The target was a DNA-binding protein, or possibly one domain of it, with the sequence: MRPKITISIPEPYLPLDEYCRRTGTKMGTARRLIEYGKLPIKPKGDQKKGLVEVNMVALTIRALSGYEVSLEA

The starting binder was a nanobody (VHH), numbered here sequentially along the chain: QLQLVESGGGLVQPGGSLRLSCEASGFTGLPDFMGWYRQAPGKQRELVAFILVFGFTGYADSVKGRFTISRDNAKNTVYLQMNSLRPEDTAIYYCAARTVSAGGSELYWGKGTPVTVSS

Folding the sequences together gives this model.
Amino acid sequence: MRPKITISIPEPYLPLDEYCRRTGTKMGTARRLIEYGKLPIKPKGDQKKGLVEVNMVALTIRALSGYEVSLEA
Amino acid sequence: QLQLVESGGGLVQPGGSLRLSCEASGFTGLPDFMGWYRQAPGKQRELVAFILVFGFTGYADSVKGRFTISRDNAKNTVYLQMNSLRPEDTAIYYCAARTVSAGGSELYWGKGTPVTVSS
Repeated sequence: MRPKITISIPEPYLPLDEYCRRTGTKMGTARRLIEYGKLPIKPKGDQKKGLVEVNMVALTIRALSGYEVSLEA
Repeated sequence: QLQLVESGGGLVQPGGSLRLSCEASGFTGLPDFMGWYRQAPGKQRELVAFILVFGFTGYADSVKGRFTISRDNAKNTVYLQMNSLRPEDTAIYYCAARTVSAGGSELYWGKGTPVTVSS
């Protein structure tokens, strides 16, 4: 039985360049973190060449390990 | 040097209010996660509230509606406004932060600020 955390995530995916701008992370560093599985991203669609989006939901859930997470609309 | 410094704890009567602050320094940019945890005597440390770099927030059900987390990006400071305090809120409150730009998934912790809610 895990403590429950309720969250609101209005933008579940953010472009990688915006993520880097807000966090001060260099693009090269961010790409290595993606390669090593430390920065989760949206699976690419067929028509989105080169677009990388950070999965903010997955990043949040990783930070909340050990907690039951529910979304609030 | 990454550093988190909490302040604002103290002794307060039931029904009272406190505002905790956590100033972050040494981070390259905004931490992608900043949060408040608390630990009561004999209990495990638990997450109380958090705020993400893009403004997403979350609360433990036990404090939802009474506590509000906010952030001043210019000061790199996170606040926890605690209203309608109950004796059950008595704990040491810890600030925590994470940034992937520092290469890790580990939380950085402050030293804690004690909060006592008692008559």

All structures and binding outcomes were predicted from computer models of the complex, and none was measured.

The first variant combined V53W in CDR2 with V100Y and S101L in CDR3, and when these changes were applied, predicted binding went down. Each enlarged a side chain, but neither the variant nor the starting binder could be placed reliably on the target, so contacts offered no explanation. The starting binder remained the parent sequence, the best design so far, from which each variant was made and against which it was judged.

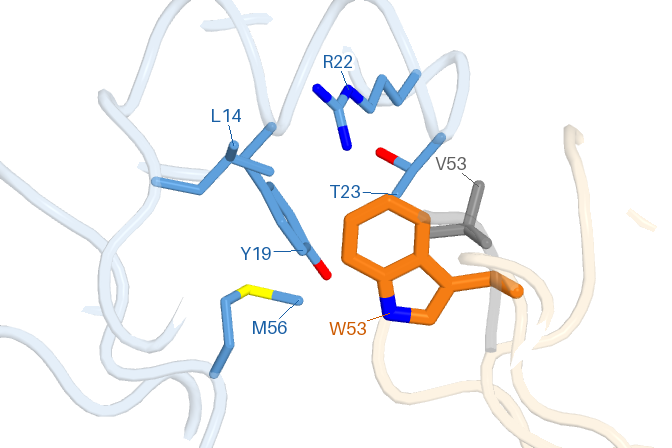
Binder change V53W is shown with the old side chain in gray, the new one in orange, and target residues including Y19, R22 and T23 in blue. Here and below, any dashes link polar atoms that lie close in one sampled model; the text counts only contacts that most of the models share.

V53D in the binder was expected to lower affinity for the target. It replaced a small hydrophobic CDR2 side chain with a charged one, but the binding mode remained uncertain and the cause could not be traced. V53 was retained.

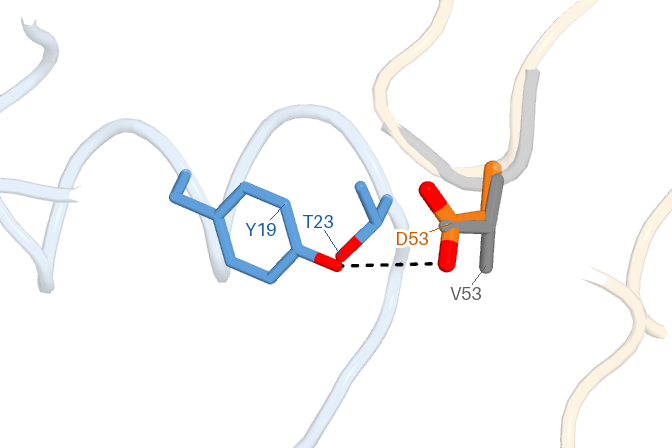
V53D is shown with target Y19 and T23, with the old binder superimposed on the new pose.

Introduced into CDR1, D32M was a neutral change for predicted binding. Exchanging the carboxylate for a flexible, nonpolar side chain did not produce a well-defined complex, and the change was not kept.

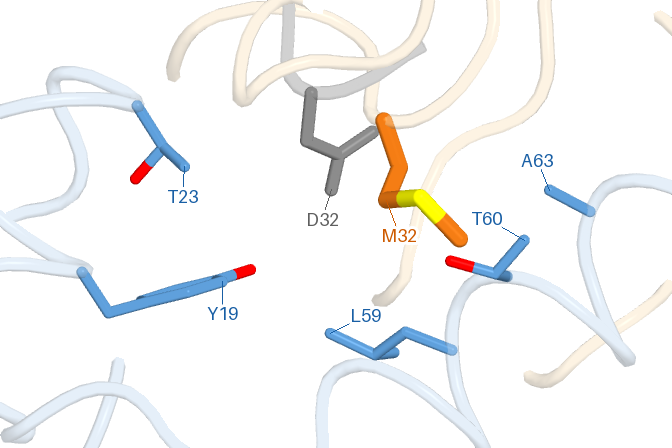
D32M is shown with target residues including L59, T60 and A63.

Against the target, F56W made for an essentially unchanged binder in the predictions. The larger aromatic ring in CDR2 left the binder's placement unresolved, and the parent sequence stood.

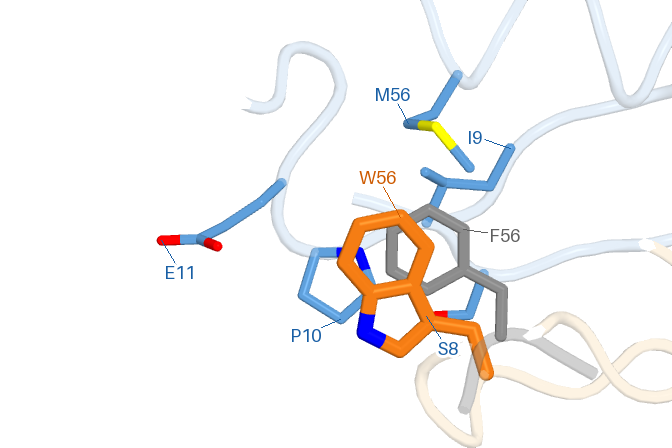
F56W is shown with target S8, I9, P10, E11 and M56.

G29H appeared to have no appreciable effect on modeled binding. It added a side chain at a flexible CDR1 position, but no dependable contacts could be assigned before or after, and it was set aside.

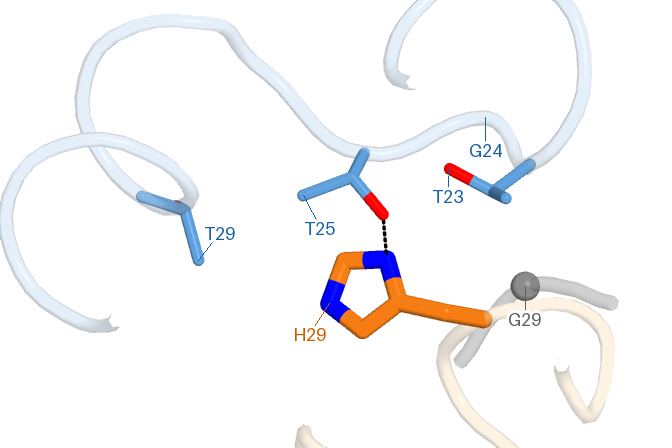
G29H is shown with target T23, G24, T25 and T29, with the old binder overlaid on the new pose.

When L52I was applied to CDR2, predicted binding stayed about flat. The change preserved size and hydrophobicity while moving the side chain's branch point. The complex remained poorly defined, and L52 was kept.

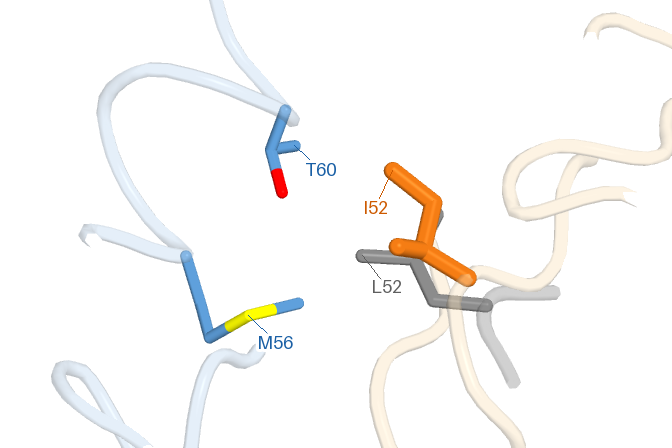
L52I is shown with target M56 and T60.

Y59L, also in CDR2, was expected to leave affinity for the target intact. Without a trustworthy model of either complex, the role of the lost ring and hydroxyl could not be judged. The starting binder continued as the parent sequence.

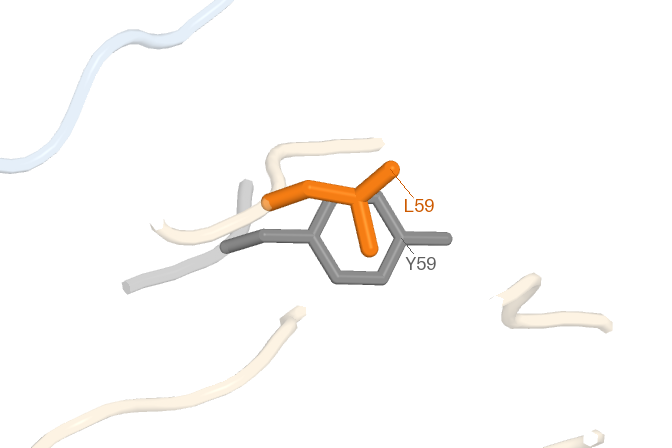
Y59L is shown with no target residue near enough to be drawn.

Introduced together, G58N in CDR2 and T99S, V100L and A102T in CDR3 were an improvement for predicted binding. The binder now adopted a well-defined position, with its N58 against I5 on a target strand and its L100 against target L39 and L59. Binder S99 and T102 made no persistent contact. The longer leucine may have reached a hydrophobic surface more readily than valine, although no single change could be credited. This variant became the parent sequence.

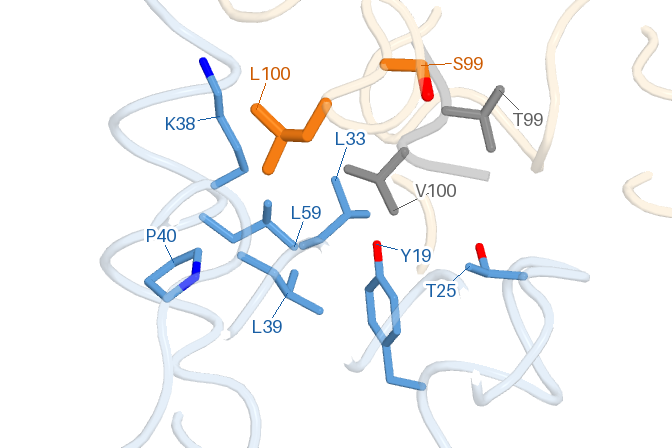
V100L and T99S are shown with target residues including L33, L39 and L59.

Against the target, T28I, G29R and L30H in CDR1, together with L100Y, made for a binder of about the same predicted strength. Binder T28 had brushed target T29, and binder G29 target T23 to T25, whereas neither replacement held a contact. Binder L30 had rested on target T23 and shared a backbone hydrogen bond with it; H30 bonded to the backbone of target T23 and G24 and lay against G24 and T25. Binder Y100 kept leucine's contact with target L59, gave up L39, reached L33 and R62, and hydrogen-bonded to Y19. Gains and losses may have offset each other, and none of the changes was carried forward.

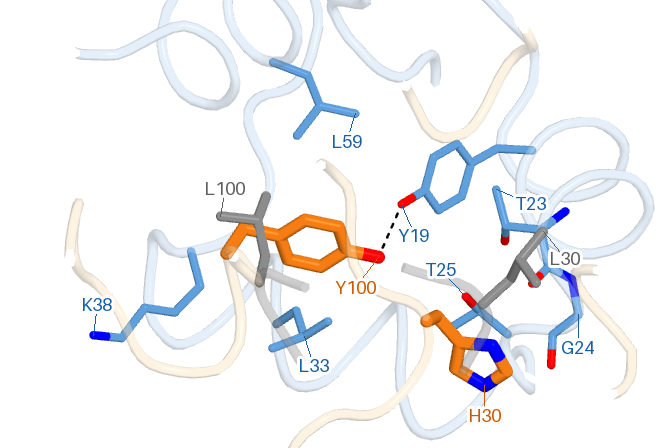
L100Y and L30H are shown with target residues including Y19, T23, G24, L33 and L59.

D32L appeared to improve modeled binding to the target. The CDR1 aspartate had only grazed L59 and A63 on a target helix, while leucine settled against both. A nonpolar side chain probably suited this patch because it could be buried without the cost of stripping water from a charge. The earlier neutral result for D32M, also nonpolar, may have reflected its different shape or the lack of a settled binding mode at that stage. D32L was kept, although binder framework residue N73 lost a hydrogen bond to the backbone of target R22.

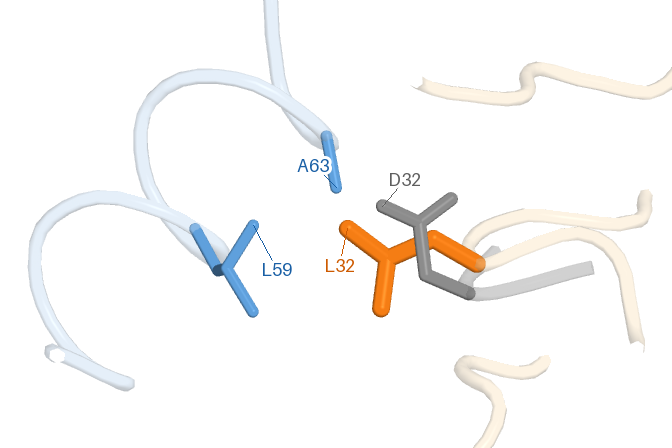
D32L is shown with target L59 and A63.

When L52Y, F56A and L100T were applied to the new parent sequence, predicted binding went down. Binder position 52 shifted from target L64 to I7. Binder F56 had covered target I5 and I7, but alanine only skimmed I7 and S8. Likewise, binder L100 had engaged target L59 and R62, but threonine scarcely reached Y19. Elsewhere, binder F33 gained contact with target I7 and T60, and target Y67 exchanged its contact with binder F50 for a hydrogen bond to binder Y37. Reduced hydrophobic burial or a poor fit of Y52 could have outweighed the gains, and the variant was discarded.

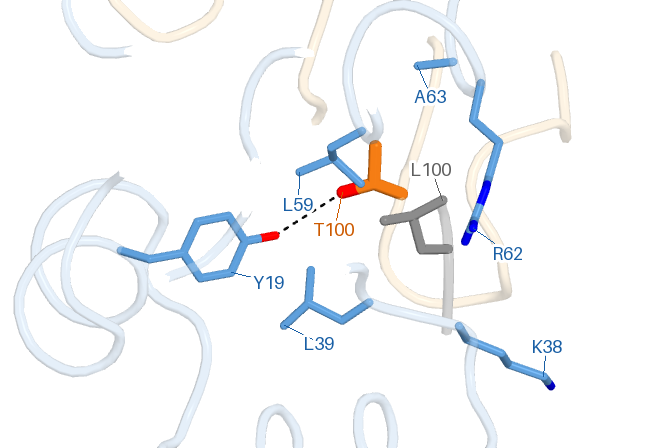
L100T is shown with target residues including Y19, L59 and R62.

L30V, L52Y and R98L in the binder were expected to lower affinity sharply. In the parent sequence, L30 hydrogen-bonded through its backbone to target T23, L52 contacted target L64, and R98 in CDR3 lay against target A63 and bonded to its backbone. The variant could no longer be positioned reliably. A leucine side chain cannot donate the hydrogen bond that arginine had supplied, which may have contributed, but the three effects were not separable. The parent sequence was retained.

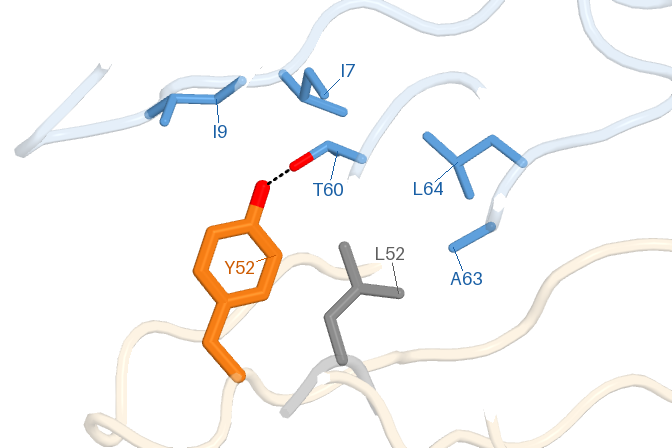
L52Y is shown with target residues including I7, T60 and L64.

Introduced into this binder, G29F, F56L and G103S were a gain for computed binding. Binder G29 had made only glancing contact with target T23 to T25, whereas F29 lay against the helical target residues T29 and L33. Binder L56 only brushed target I7 and S8, in place of phenylalanine's fuller contact with I5 and I7, and position 103 lost a faint contact with target K38.

The surrounding interface also shifted. Binder Y37 hydrogen-bonded to target Y67 and binder L52 met target T60 and A63, while binder L30, F50 and L100 lost their packing with target T23, Y67 and L59, respectively. The nonpolar surface covered by F29 was a plausible source of the gain, though it was not tested alone. All three changes entered the parent sequence.

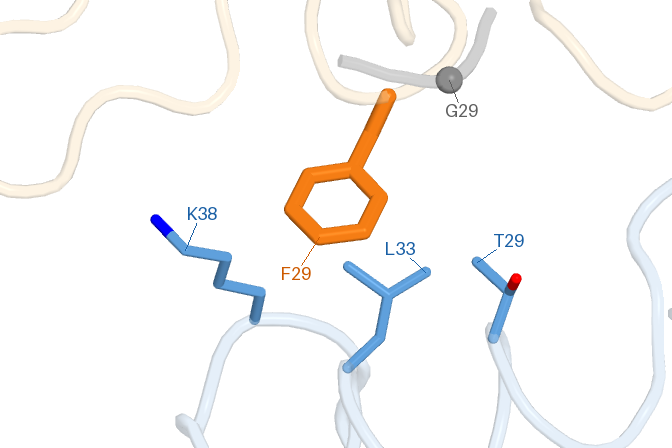
G29F is shown with target T29, L33 and K38, with the old binder superimposed on the new pose.

Against the target, V53L, L56F, S105N and E106D made for a much worse binder in the predictions. Binder position 53 still contacted target T23, and the restored F56 sat more fully against target I7. In CDR3, N105 lost the slight contact that serine had made with target S65, and position 106 had no lasting contact in either form. These small differences did not explain so large a decline. The variant was rejected.

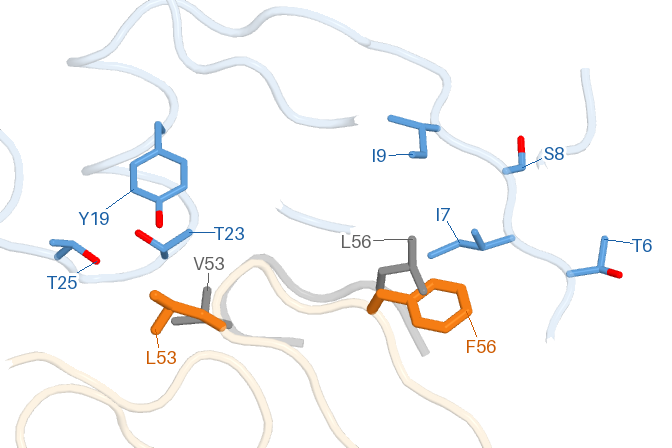
V53L and L56F are shown with target residues including I7, S8, Y19 and T23.

F29G, F50W, L52Y and F54Y appeared to impair modeled binding severely. Each altered a hydrophobic contact of the parent sequence: F29 with target T29 and L33, F50 with target I5 and L64, L52 with target T60 and A63, and F54 with target M56 and L59. The variant had no dependable binding mode. Removing the CDR1 ring while making three CDR2 side chains bulkier and more polar may have disrupted a close nonpolar fit. None of the changes was kept.

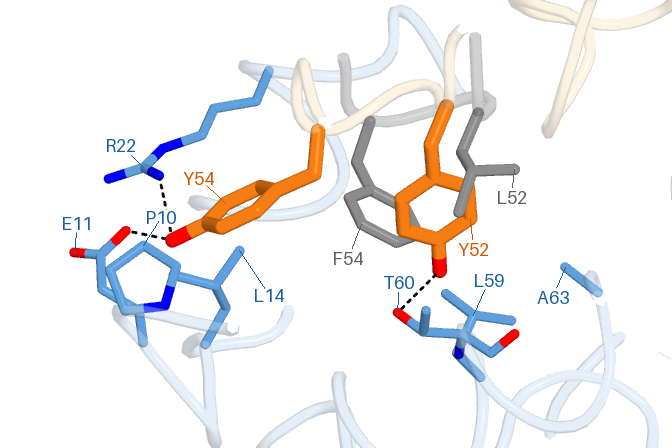
F54Y and L52Y are shown with target residues including L14, L59, T60 and A63.

When L32S, N58L, L100E and S105Y were applied, predicted binding fell steeply. Binder L32 had contacted target L59, R62 and A63, but serine retained only a marginal contact with A63. Binder position 100 moved from target L33 to K38, position 58 stayed on target I5, and Y105 spread over target R62 and S65, where serine had just reached S65. The loss of both leucines' hydrophobic contacts was a likely cause, consistent with the isolated result for D32L. The parent sequence was unchanged.

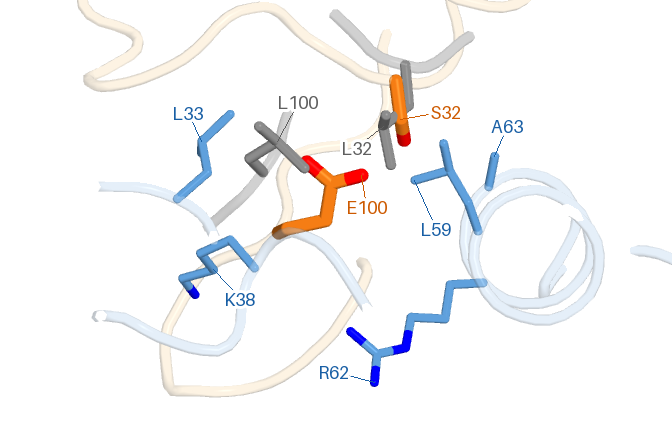
L32S and L100E are shown with target L33, K38, L59, R62 and A63.

L56I in the binder was expected to lower affinity for the target. Isoleucine sat against I7 on the target strand, whereas leucine had touched I7 and S8 only lightly, so the contacts did not account for the result. Branching closer to the backbone may have suited this part of CDR2 less well. L56 was retained.

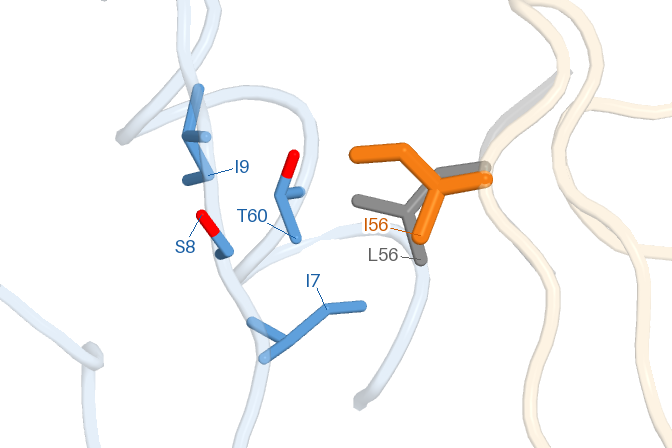
L56I is shown with target I7, S8, I9 and T60.

Introduced into the current parent sequence, V53D was an improvement for predicted binding. Valine had contacted target T23; aspartate kept that contact and also lay against target Y19 and hydrogen-bonded to it. Binder L30, F33 and F54 gained contacts with target T23, A63 and Y19, respectively. A carboxylate is a good partner for a tyrosine hydroxyl, yet the same change had lowered predicted binding in the starting binder. Its benefit therefore probably depended on the intervening changes holding CDR2 in a suitable position. V53D was carried forward.

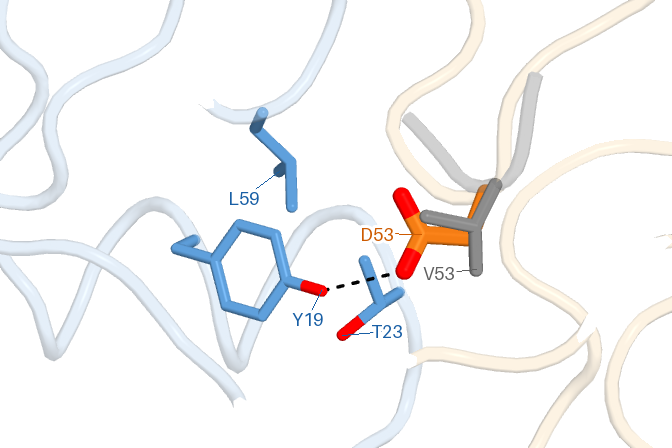
V53D is shown with target Y19, T23 and L59.

Against the target, D53Y, N58V, R98M and T102K made for a far weaker predicted binder. In the parent sequence, D53 hydrogen-bonded to target Y19, N58 to the backbone of target T6, and R98 to the backbone of target A63 and S65, while T102 rested on target G37. The variant's placement on the target became uncertain. Loss of the polar anchors was a reasonable explanation, although no one change could be blamed, and the variant was dropped.

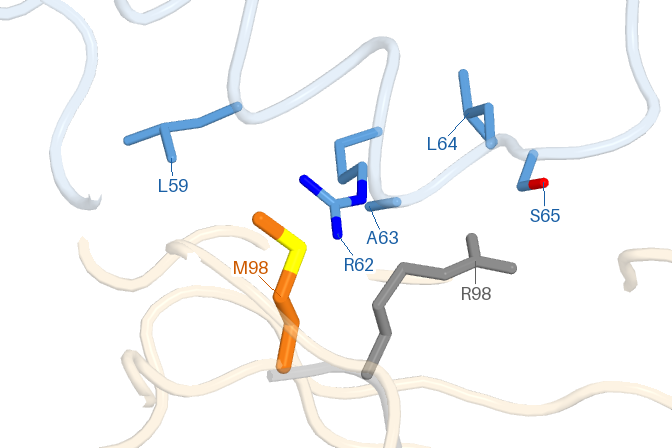
R98M is shown with target residues including R62, A63 and S65.

The best design overall carried G29F, D32L, V53D, F56L, G58N, T99S, V100L, A102T and G103S. It had a well-defined modeled interface and was predicted to bind far better than the starting binder. Its sequence was: QLQLVESGGGLVQPGGSLRLSCEASGFTFLPLFMGWYRQAPGKQRELVAFILDFGLTNYADSVKGRFTISRDNAKNTVYLQMNSLRPEDTAIYYCAARSLSTSGSELYWGKGTPVTVSS

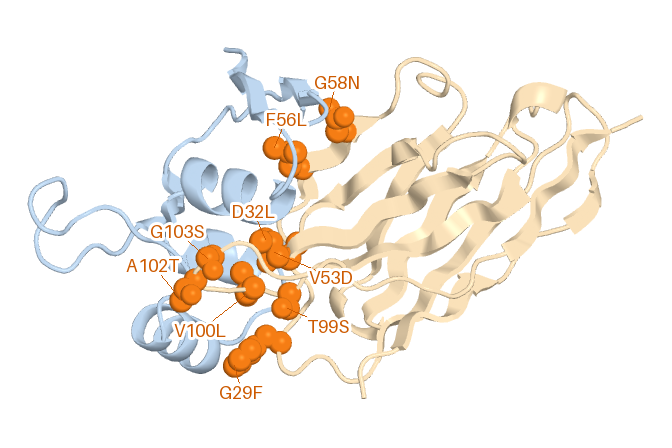
The whole final complex is shown with the target in pale blue, the binder in pale orange, and side chains that differ from the start as orange spheres.

Taken together, the predictions favored a binder that covered the target helix from M56 to L64 with hydrophobic side chains. Binder L32, F33, F50, L52 and F54 filled this role, with the most direct evidence for leucine over aspartate at position 32. Binder F29 and L100 extended the nonpolar contact to target L33, although both arrived alongside other changes and tyrosine at position 100 was tolerated in one combination.

Around this core, the predictions favored well-placed hydrogen-bonding side chains: aspartate at binder position 53 for target Y19, once the rest of the interface was established, asparagine at 58 for the backbone of target T6, and arginine at 98 for the backbone of target A63 and S65. In the final model, the backbone of binder S101 also bonded to target R62, and the binder framework contributed Y37 and L47 at target Y67 and N73 at target T23.

The predictions disfavored isoleucine in place of leucine at binder position 56. They also went against combinations that put small polar or acidic residues at 32 and 100, removed R98, or enlarged the hydrophobic core residues of CDR2, including every variant with L52Y. Because those changes were made only in groups, the case against any one of them remained tentative.